Designing a nanobody against a RelE/StbE family toxin

The target is a bacterial type II toxin-antitoxin system mRNA interferase toxin of the RelE/StbE family: MKLFRTESFKRDFQSLPKDLQPRAEKAILLLAENPRHPSLRAKKIKGTKDSWEASVTMSHRIVYTLVDDTLILRRIGTHNILKRVPR

The starting nanobody, numbered sequentially along its chain, is: QVQLQESGGGLVQAGGSLRLSCAASGSILRIFAMGWYRQAPGKQRELVAHSLPSGSTIYADSVKGRFTISRDNAKNTVYLQMNSLKPEDTAVYYCNALILGSNGYWTNYWGQGTQVTVSS

A model of the two together, with the target as the first chain:
Amino acid sequence: MKLFRTESFKRDFQSLPKDLQPRAEKAILLLAENPRHPSLRAKKIKGTKDSWEASVTMSHRIVYTLVDDTLILRRIGTHNILKRVPR
Amino acid sequence: QVQLQESGGGLVQAGGSLRLSCAASGSILRIFAMGWYRQAPGKQRELVAHSLPSGSTIYADSVKGRFTISRDNAKNTVYLQMNSLKPEDTAVYYCNALILGSNGYWTNYWGQGTQVTVSS
């Protein structure tokens, strides 16, 4: 499993409160090991081809797409990021 | 190409200690995380301990207070100090690293595993 971080994801990550960054790092690690890990609560985003969300906290999510053997990390943040995912 | 080389496994009596080491070598631009998973016969592989870029560490609940992970970034090496070992810690321990390659991708690498056996 490979991961790729988009420029949008990198900017989103840097904008997170510092106390949330370790939790985001844990979610990235678990995604790389197994996207089906129960704590990620991964689910497909309705109305999209291959966009998914995984939990970082109760309020924060990672949005990613799966292309071949690569997870492309698109966005990280709150509810508003779900409205901007690829269709 | 990246290689992970593990050492330090073996047989130990319950209550004893072991220290595992894992060194990463090869074409490494950046290491995001290094750590340890384990797999006992007939069970799924589980996270044991991991180090993160922020300096945070992760431990499985079953090992908290007994195991300590440490990392030497200059040597691209991670260590797992395992104290107060129990028979239920018996497993193959796998080094794991998430590493940035020159192609811009983060790739998951795994060691071959080192057996840890804890006898009563």
């Amino acid at each position: 499993m490979k991961l790729f971080r988009t420029e949008s994801f990198k900017r989103d990550f840097q904008s997170l409160p510092k106390d949330l960054q370790p939790r985001a790092e844990k979610a990235i690690l678990l995604l790389a090991e197994n996207p089906r890990h129960p704590s990620l609560r991964a689910k497909k985003i309705k109305g999209t081809k291959d966009s998914w969300e995984a939990s970082v906290t109760m309020s924060h999510r990672i949005v990613y797409t799966l292309v071949d053997d690569t997870l492309i990390l698109r966005r990280i943040g709150t509810h508003n990021i779900l409205k901007r995912v690829p269709r | 190409q990246v290689q992970l080389q593990e050492s330090g496994g073996g047989l130990v009596q319950a209550g004893g200690s072991l220290r595992l080491s894992c060194a990463a070598s090869g074409s490494i631009l950046r290491i995001f995380a290094m750590g340890w998973y384990r797999q006992a016969p007939g069970k799924q592989r589980e996270l044991v301990a991991h180090s993160l870029p922020s300096g945070s560490t992760i431990y499985a609940d079953s090992v908290k207070g007994r195991f300590t992970i440490s990392r030497d970034n200059a040597k691209n090496t991670v260590y797992l100090q395992m104290n107060s070992l129990k028979p239920e810690d018996t497993a193959v321990y796998y080094c794991n690293a998430l590493i940035l390659g020159s192609n811009g991708y983060w790739t998951n690498y795994w060691g071959q595993g080192t057996q840890v056996t804890v006898s009563s």

Every structure and binding outcome here is a computational prediction, not a measurement.

Does predicted binding rise after Arg30Tyr in the nanobody's CDR1 loop and Asn108Arg in CDR3?

Result: No, it stays about flat, and the starting design remains the running best. Neither side chain at position 30 holds a contact. Asn108 hydrogen-bonds to the backbone of target Ala32, whereas arginine lies against target Glu33. The nanobody's framework trades Arg45's salt bridge with Glu33 for a hydrogen bond from Tyr37, so gains and losses may cancel.

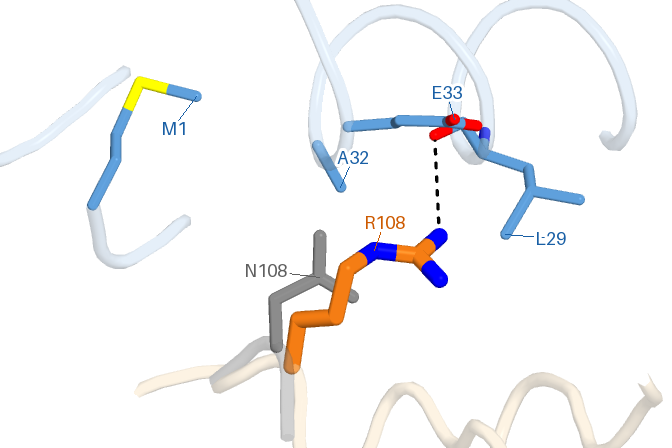
Asn108Arg near target Ala32 and Glu33, with the old side chain gray, the new one orange and target residues blue. The close-ups each come from a single predicted structure, whose polar contacts are dashed; the discussion ignores those that don't recur across predictions.

Should Leu52Asn and Pro53Thr in CDR2, with Asn96Gly and Leu98Arg in CDR3, be considered a gain-of-binding variant?

Result: No, predicted binding drops sharply, and the variant is discarded. Leu52 and Pro53 originally rest against Glu25 on the target's helix, Leu98 meets target Ala32, and Asn96 grazes target Leu29. The variant has no reliable docked position. Losing nonpolar cover over the helix is a plausible cause, though no substitution is isolated.

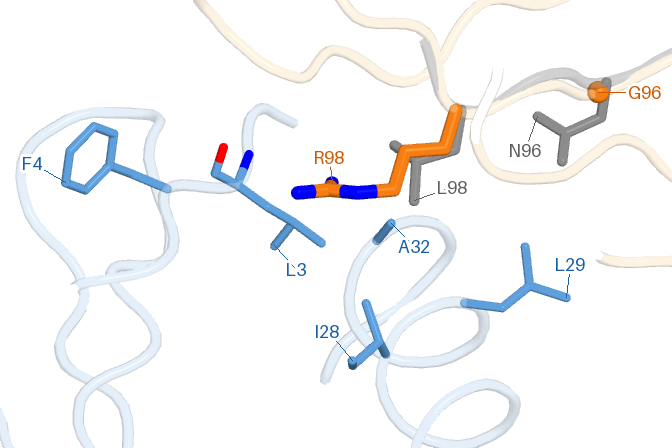
Leu98Arg and Asn96Gly, overlaid on the earlier pose, near target Ile28, Leu29 and Ala32.

Which binds more strongly, the running best or a variant with Leu52Met, Ser56Ala, Asn96Val and Gly104Asn?

Result: The running best is predicted to bind more strongly and stays. Met52 spreads beyond target Glu25 to Pro22, Lys26 and Leu29, while Val96 reaches target Glu33 and Asn104 meets target Phe4. However, Ala56 loses serine's contact with target Pro22, and the nanobody's Arg45 loses its salt bridge. Touching more of the target is evidently not enough.

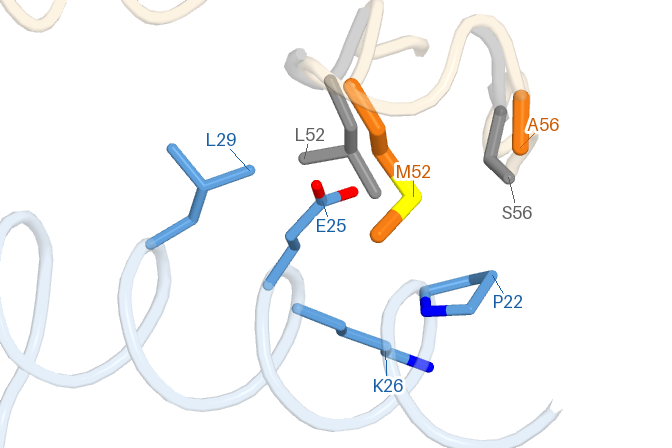
Leu52Met and Ser56Ala beside target Pro22, Glu25, Lys26 and Leu29.

Does binding rise after Arg30Asp and Tyr105Asp?

Result: No, it falls in the model, and neither is kept. Position 30 still has no stable contact. Tyr105, in CDR3, lies against Lys2, Phe4 and Thr70 on the target's strands, a surface that aspartate only skims. A short, charged side chain probably covers this patch poorly.

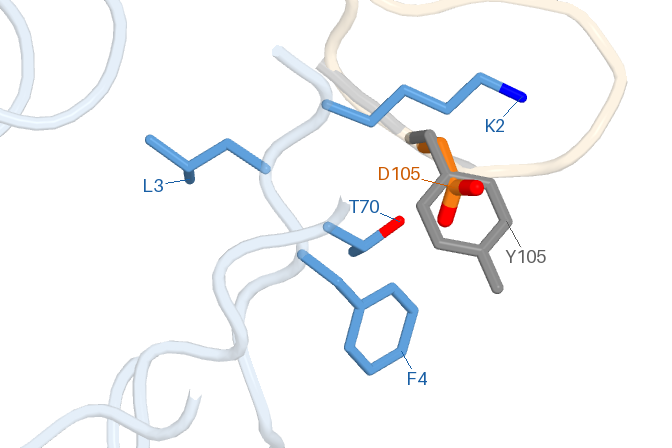
Tyr105Asp beside target Lys2, Leu3, Phe4 and Thr70.

Do Ile58Val in CDR2 and Trp106Glu in CDR3 make a gain-of-binding variant?

Result: Yes, it gains predicted binding and becomes the running best. Val58 touches target Lys26 as isoleucine does. Trp106 leans on target Leu3 and Arg5; glutamate keeps the backbone hydrogen bond with Leu3 and forms a salt bridge with Arg5, which the nanobody's Phe32 now also touches. Pairing opposite charges is the likeliest benefit, although the substitutions arrive together.

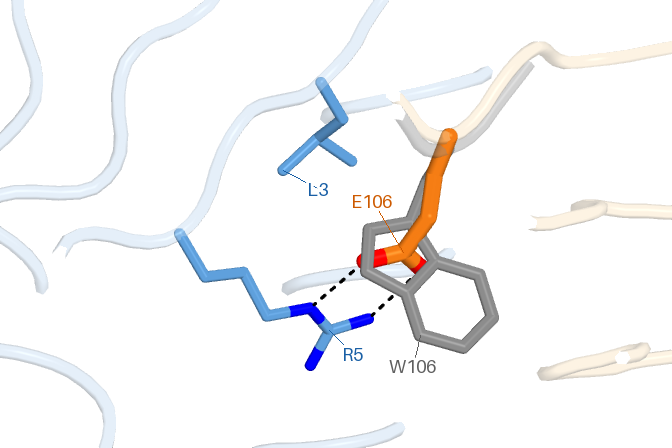
Trp106Glu beside target Leu3 and Arg5.

How does Ser54Gly with Leu98Ser rank against the running best?

Result: The running best is predicted to bind far more strongly and is retained. Ser54, in CDR2, hydrogen-bonds to target Glu25, and Leu98 sits against target Leu3 and Ala32. The substitutions remove a hydroxyl and a hydrophobic side chain, and the variant finds no dependable placement. Either loss could be responsible.

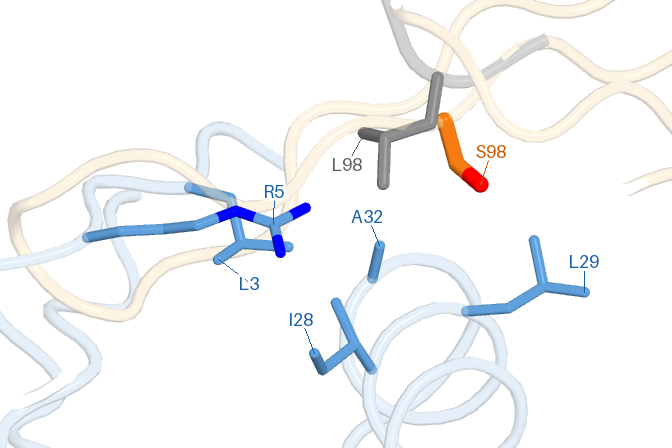
Leu98Ser, overlaid on the earlier pose, near target Leu3, Ile28 and Ala32.

Does binding rise after His50Trp and Ser56His, both in CDR2?

Result: No, the prediction stays roughly level, so the running best stands. His50 touches target Leu29, and the larger tryptophan also reaches target Lys26 and Leu30. His56 keeps serine's contact with target Pro22, while the nanobody's Val58 slips off Lys26. There seems to be room for bulk here, but no clear reward.

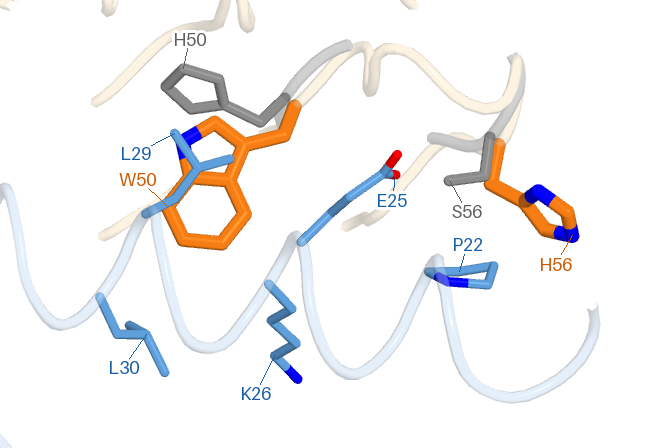
His50Trp and Ser56His beside target Pro22, Lys26, Leu29 and Leu30.

Should Leu52Phe with Asn108Leu count as a gain-of-binding variant?

Result: Yes, modelled binding improves, and both are carried forward. Where Leu52 meets only target Glu25, phenylalanine also covers Lys26 and Leu29, and the nanobody's Ser56 gains a hydrogen bond to Glu25. Leu108 gives up asparagine's hydrogen bonds to the backbone of target Met1 and Ala32, resting instead on Ala32 and Glu33. Both plausibly bury more of the helix, including the nonpolar stems of its charged residues.

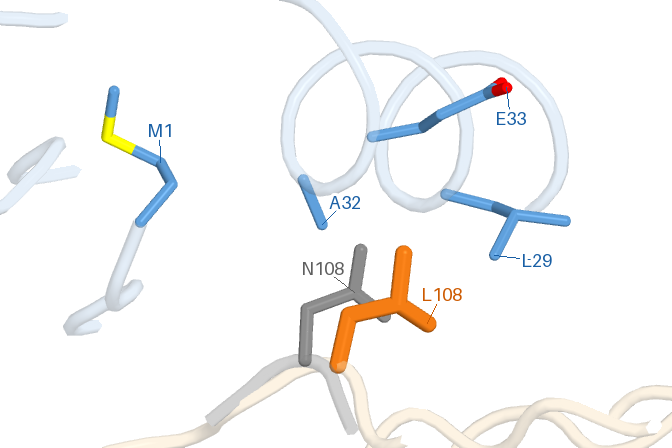
Asn108Leu near target Met1, Ala32 and Glu33.

Which binds more strongly, Pro53Asn with Tyr105Gln or the running best?

Result: Neither; they look equivalent in the prediction, and nothing is adopted. Position 53 only brushes target Glu25 in both. Gln105 exchanges tyrosine's packing on target Lys2, Phe4 and Thr70 for a hydrogen bond to Thr70. That bond may compensate, suggesting that a ring is not essential.

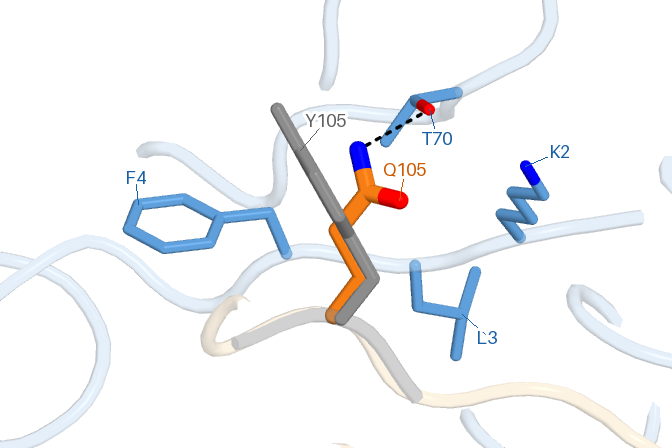
Tyr105Gln beside target Lys2, Phe4 and Thr70.

Does binding rise after His50Leu, Ser54His, Tyr105Pro and Leu108Trp?

Result: No, predicted binding falls steeply, and all are dropped. The original residues touch target Leu29, Glu25, the strand patch and the Ala32 end of the helix, respectively. The variant cannot be placed with confidence. Proline may distort CDR3 and tryptophan may crowd the helix, but the causes cannot be separated.

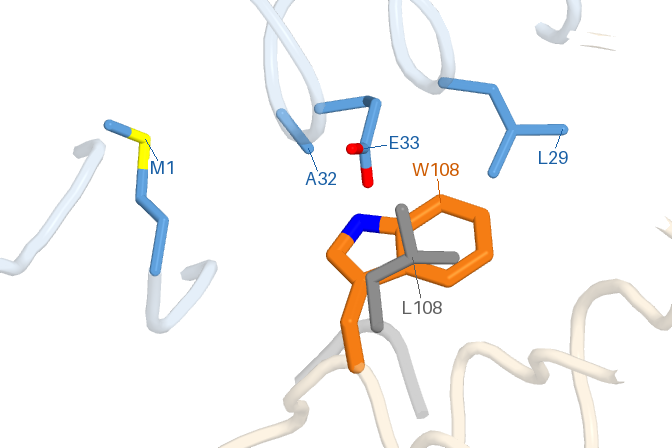
Leu108Trp near target Leu29, Ala32 and Glu33.

Is Ser56Val with Glu106Tyr a gain-of-binding variant?

Result: No, it loses binding in the model and is set aside. Val56 still touches target Pro22 but cannot make serine's hydrogen bond to Glu25. Tyr106 keeps the backbone bond to target Leu3 and leans on Leu3 and Arg5, without the salt bridge. As with tryptophan, a ring seems a poorer partner for Arg5 than glutamate, though the lost hydrogen bond may also matter.

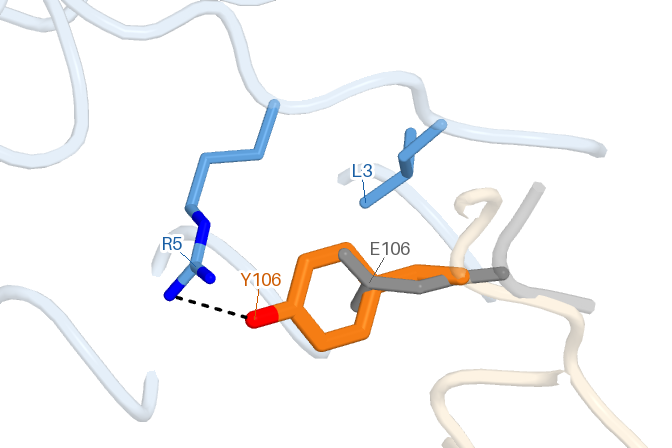
Glu106Tyr beside target Leu3 and Arg5.

How does Phe52Leu with Tyr105Trp rank against the running best?

Result: The running best keeps its place, with stronger predicted binding. Leu52 withdraws from target Lys26 and Leu29, keeping only Glu25, and the nanobody's Ser56 loses its hold on the helix. Trp105 retains tyrosine's contacts and adds target Leu3, so the loss more plausibly comes from position 52.

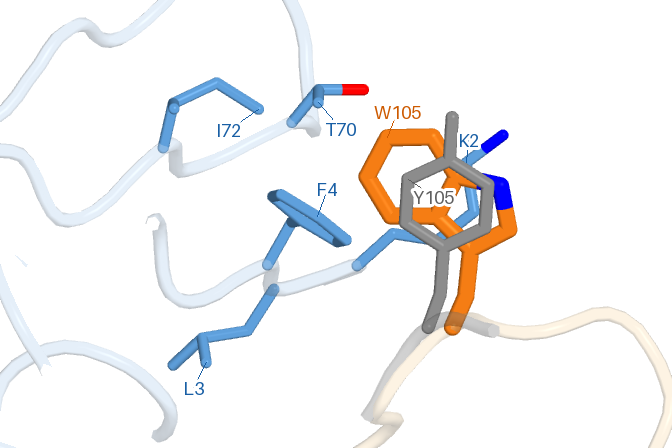
Tyr105Trp beside target Lys2, Leu3, Phe4 and Thr70.

Does binding rise after Phe52Ile and, in CDR3, Thr107Gly?

Result: No, the model shows a large fall, and neither is kept. Ile52 also retreats to target Glu25 alone, and the nanobody's Ser54 and Ser56 lose their hydrogen bonds to it. Position 107 only skims target Met1 and Lys2 before, and those plus Leu3 after. Branched isoleucine may unsettle CDR2, while glycine may loosen CDR3.

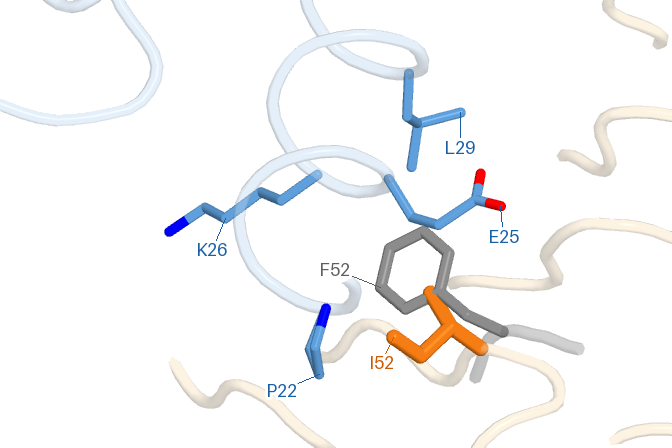
Phe52Ile beside target Pro22, Glu25, Lys26 and Leu29.

Should Phe52Lys with Leu98Glu be considered a gain-of-binding variant?

Result: No, it loses heavily in predicted binding and is discarded. Charges replace the ring over target Leu29 and the leucine against target Leu3 and Ala32, and no trustworthy pose emerges. These nonpolar surfaces probably offer little to repay stripping water from charged groups.

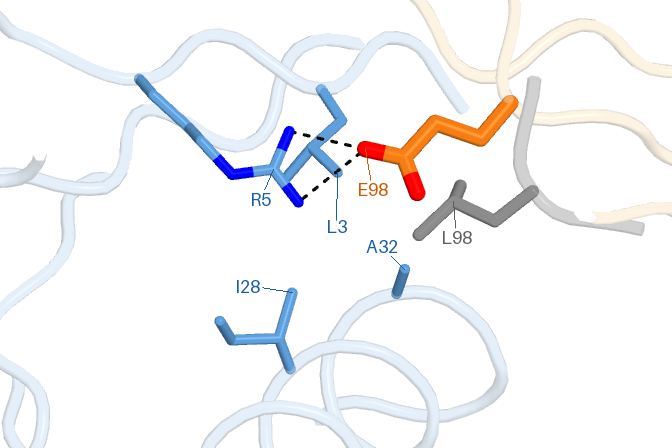
Leu98Glu near target Leu3, Ile28 and Ala32.

Which binds more strongly, the running best or a variant with Arg30Ser, Pro53Ile, Val58Asn and Asn103Asp?

Result: The variant is predicted to be stronger and becomes the running best. Ser30, like arginine, holds no contact, and Ile53 loses proline's faint touch on target Glu25. Asn58 settles against target Lys26, which valine by now only grazes, and Asp103 in CDR3 comes newly within reach of target Lys2. The nanobody's Ala33 and Leu98 gain contact with target Leu29. A more negative binder may suit the nearby lysines, but these modest shifts single out no cause.

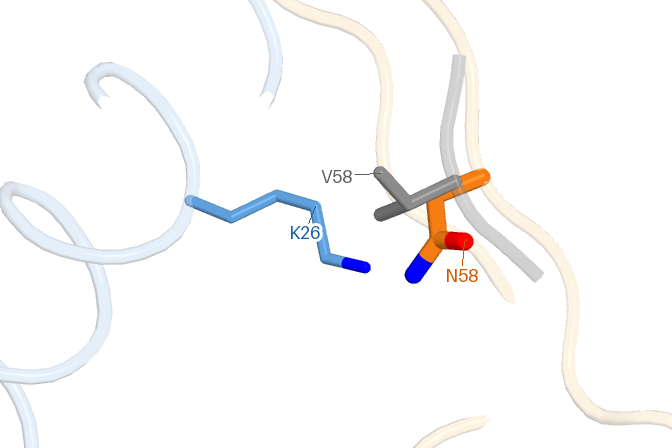
Val58Asn beside target Lys26.

Does binding rise after Phe52Pro and Ser54Gln?

Result: No, predicted binding falls a long way, and both are dropped. Pro52 abandons target Lys26 and Leu29 and scarcely reaches Glu25. Gln54 loses serine's hydrogen bond to Glu25, and the nanobody's Phe32 leaves target Glu25 and Ile28. A new salt bridge from Asp103 to target Lys2 apparently cannot offset this loosened grip on the helix.

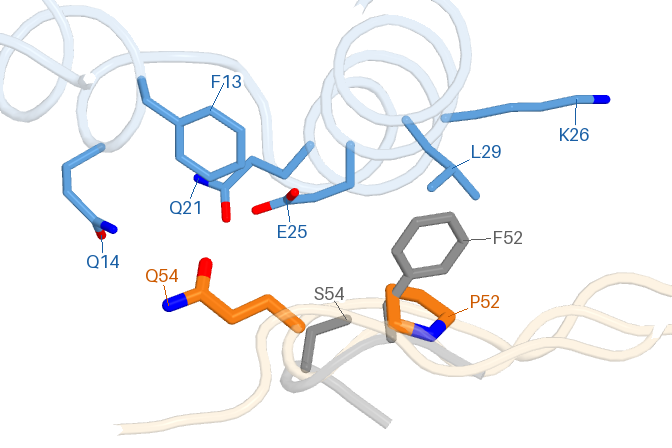
Phe52Pro and Ser54Gln near target Gln21, Glu25, Lys26 and Leu29.

The best design overall comes from step 15. It carries Arg30Ser, Leu52Phe, Pro53Ile, Ile58Asn, Asn103Asp, Trp106Glu and Asn108Leu, and is predicted to bind far better than the start, with a confidently modelled interface.

Its sequence is: QVQLQESGGGLVQAGGSLRLSCAASGSILSIFAMGWYRQAPGKQRELVAHSFISGSTNYADSVKGRFTISRDNAKNTVYLQMNSLKPEDTAVYYCNALILGSDGYETLYWGQGTQVTVSS

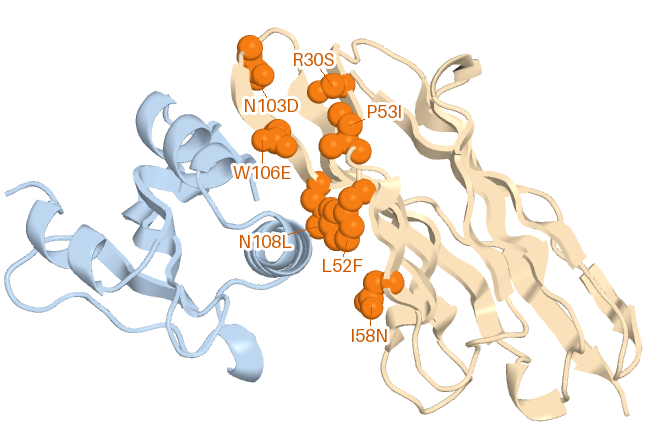
The final complex, with the target pale blue, the nanobody pale orange and side chains that differ from the start as orange spheres.

What does this target want from a binder? On its helix, the predictions favor nonpolar cover: phenylalanine at binder position 52 across Glu25, Lys26 and Leu29, leucine at 98 against Leu29 and Ala32, and leucine at 108 beside Glu33. They also favor a small hydrogen-bonding serine at 54 for Glu25. The binder's Phe32, against Ile28, and Tyr37, bonded to Glu33, contribute to the interface but are never varied.

On the target's strands, the predictions favor glutamate at binder position 106, pairing with Arg5 while its backbone bonds to Leu3. At 105 they favor tyrosine over Lys2, Phe4 and Thr70, with glutamine a possible alternative.

They discourage giving up the ring at 52, replacing Ser54, polar or charged residues at 98, aspartate or proline at 105, and aromatics at 106. Since every step combines substitutions, each of these preferences is an inference.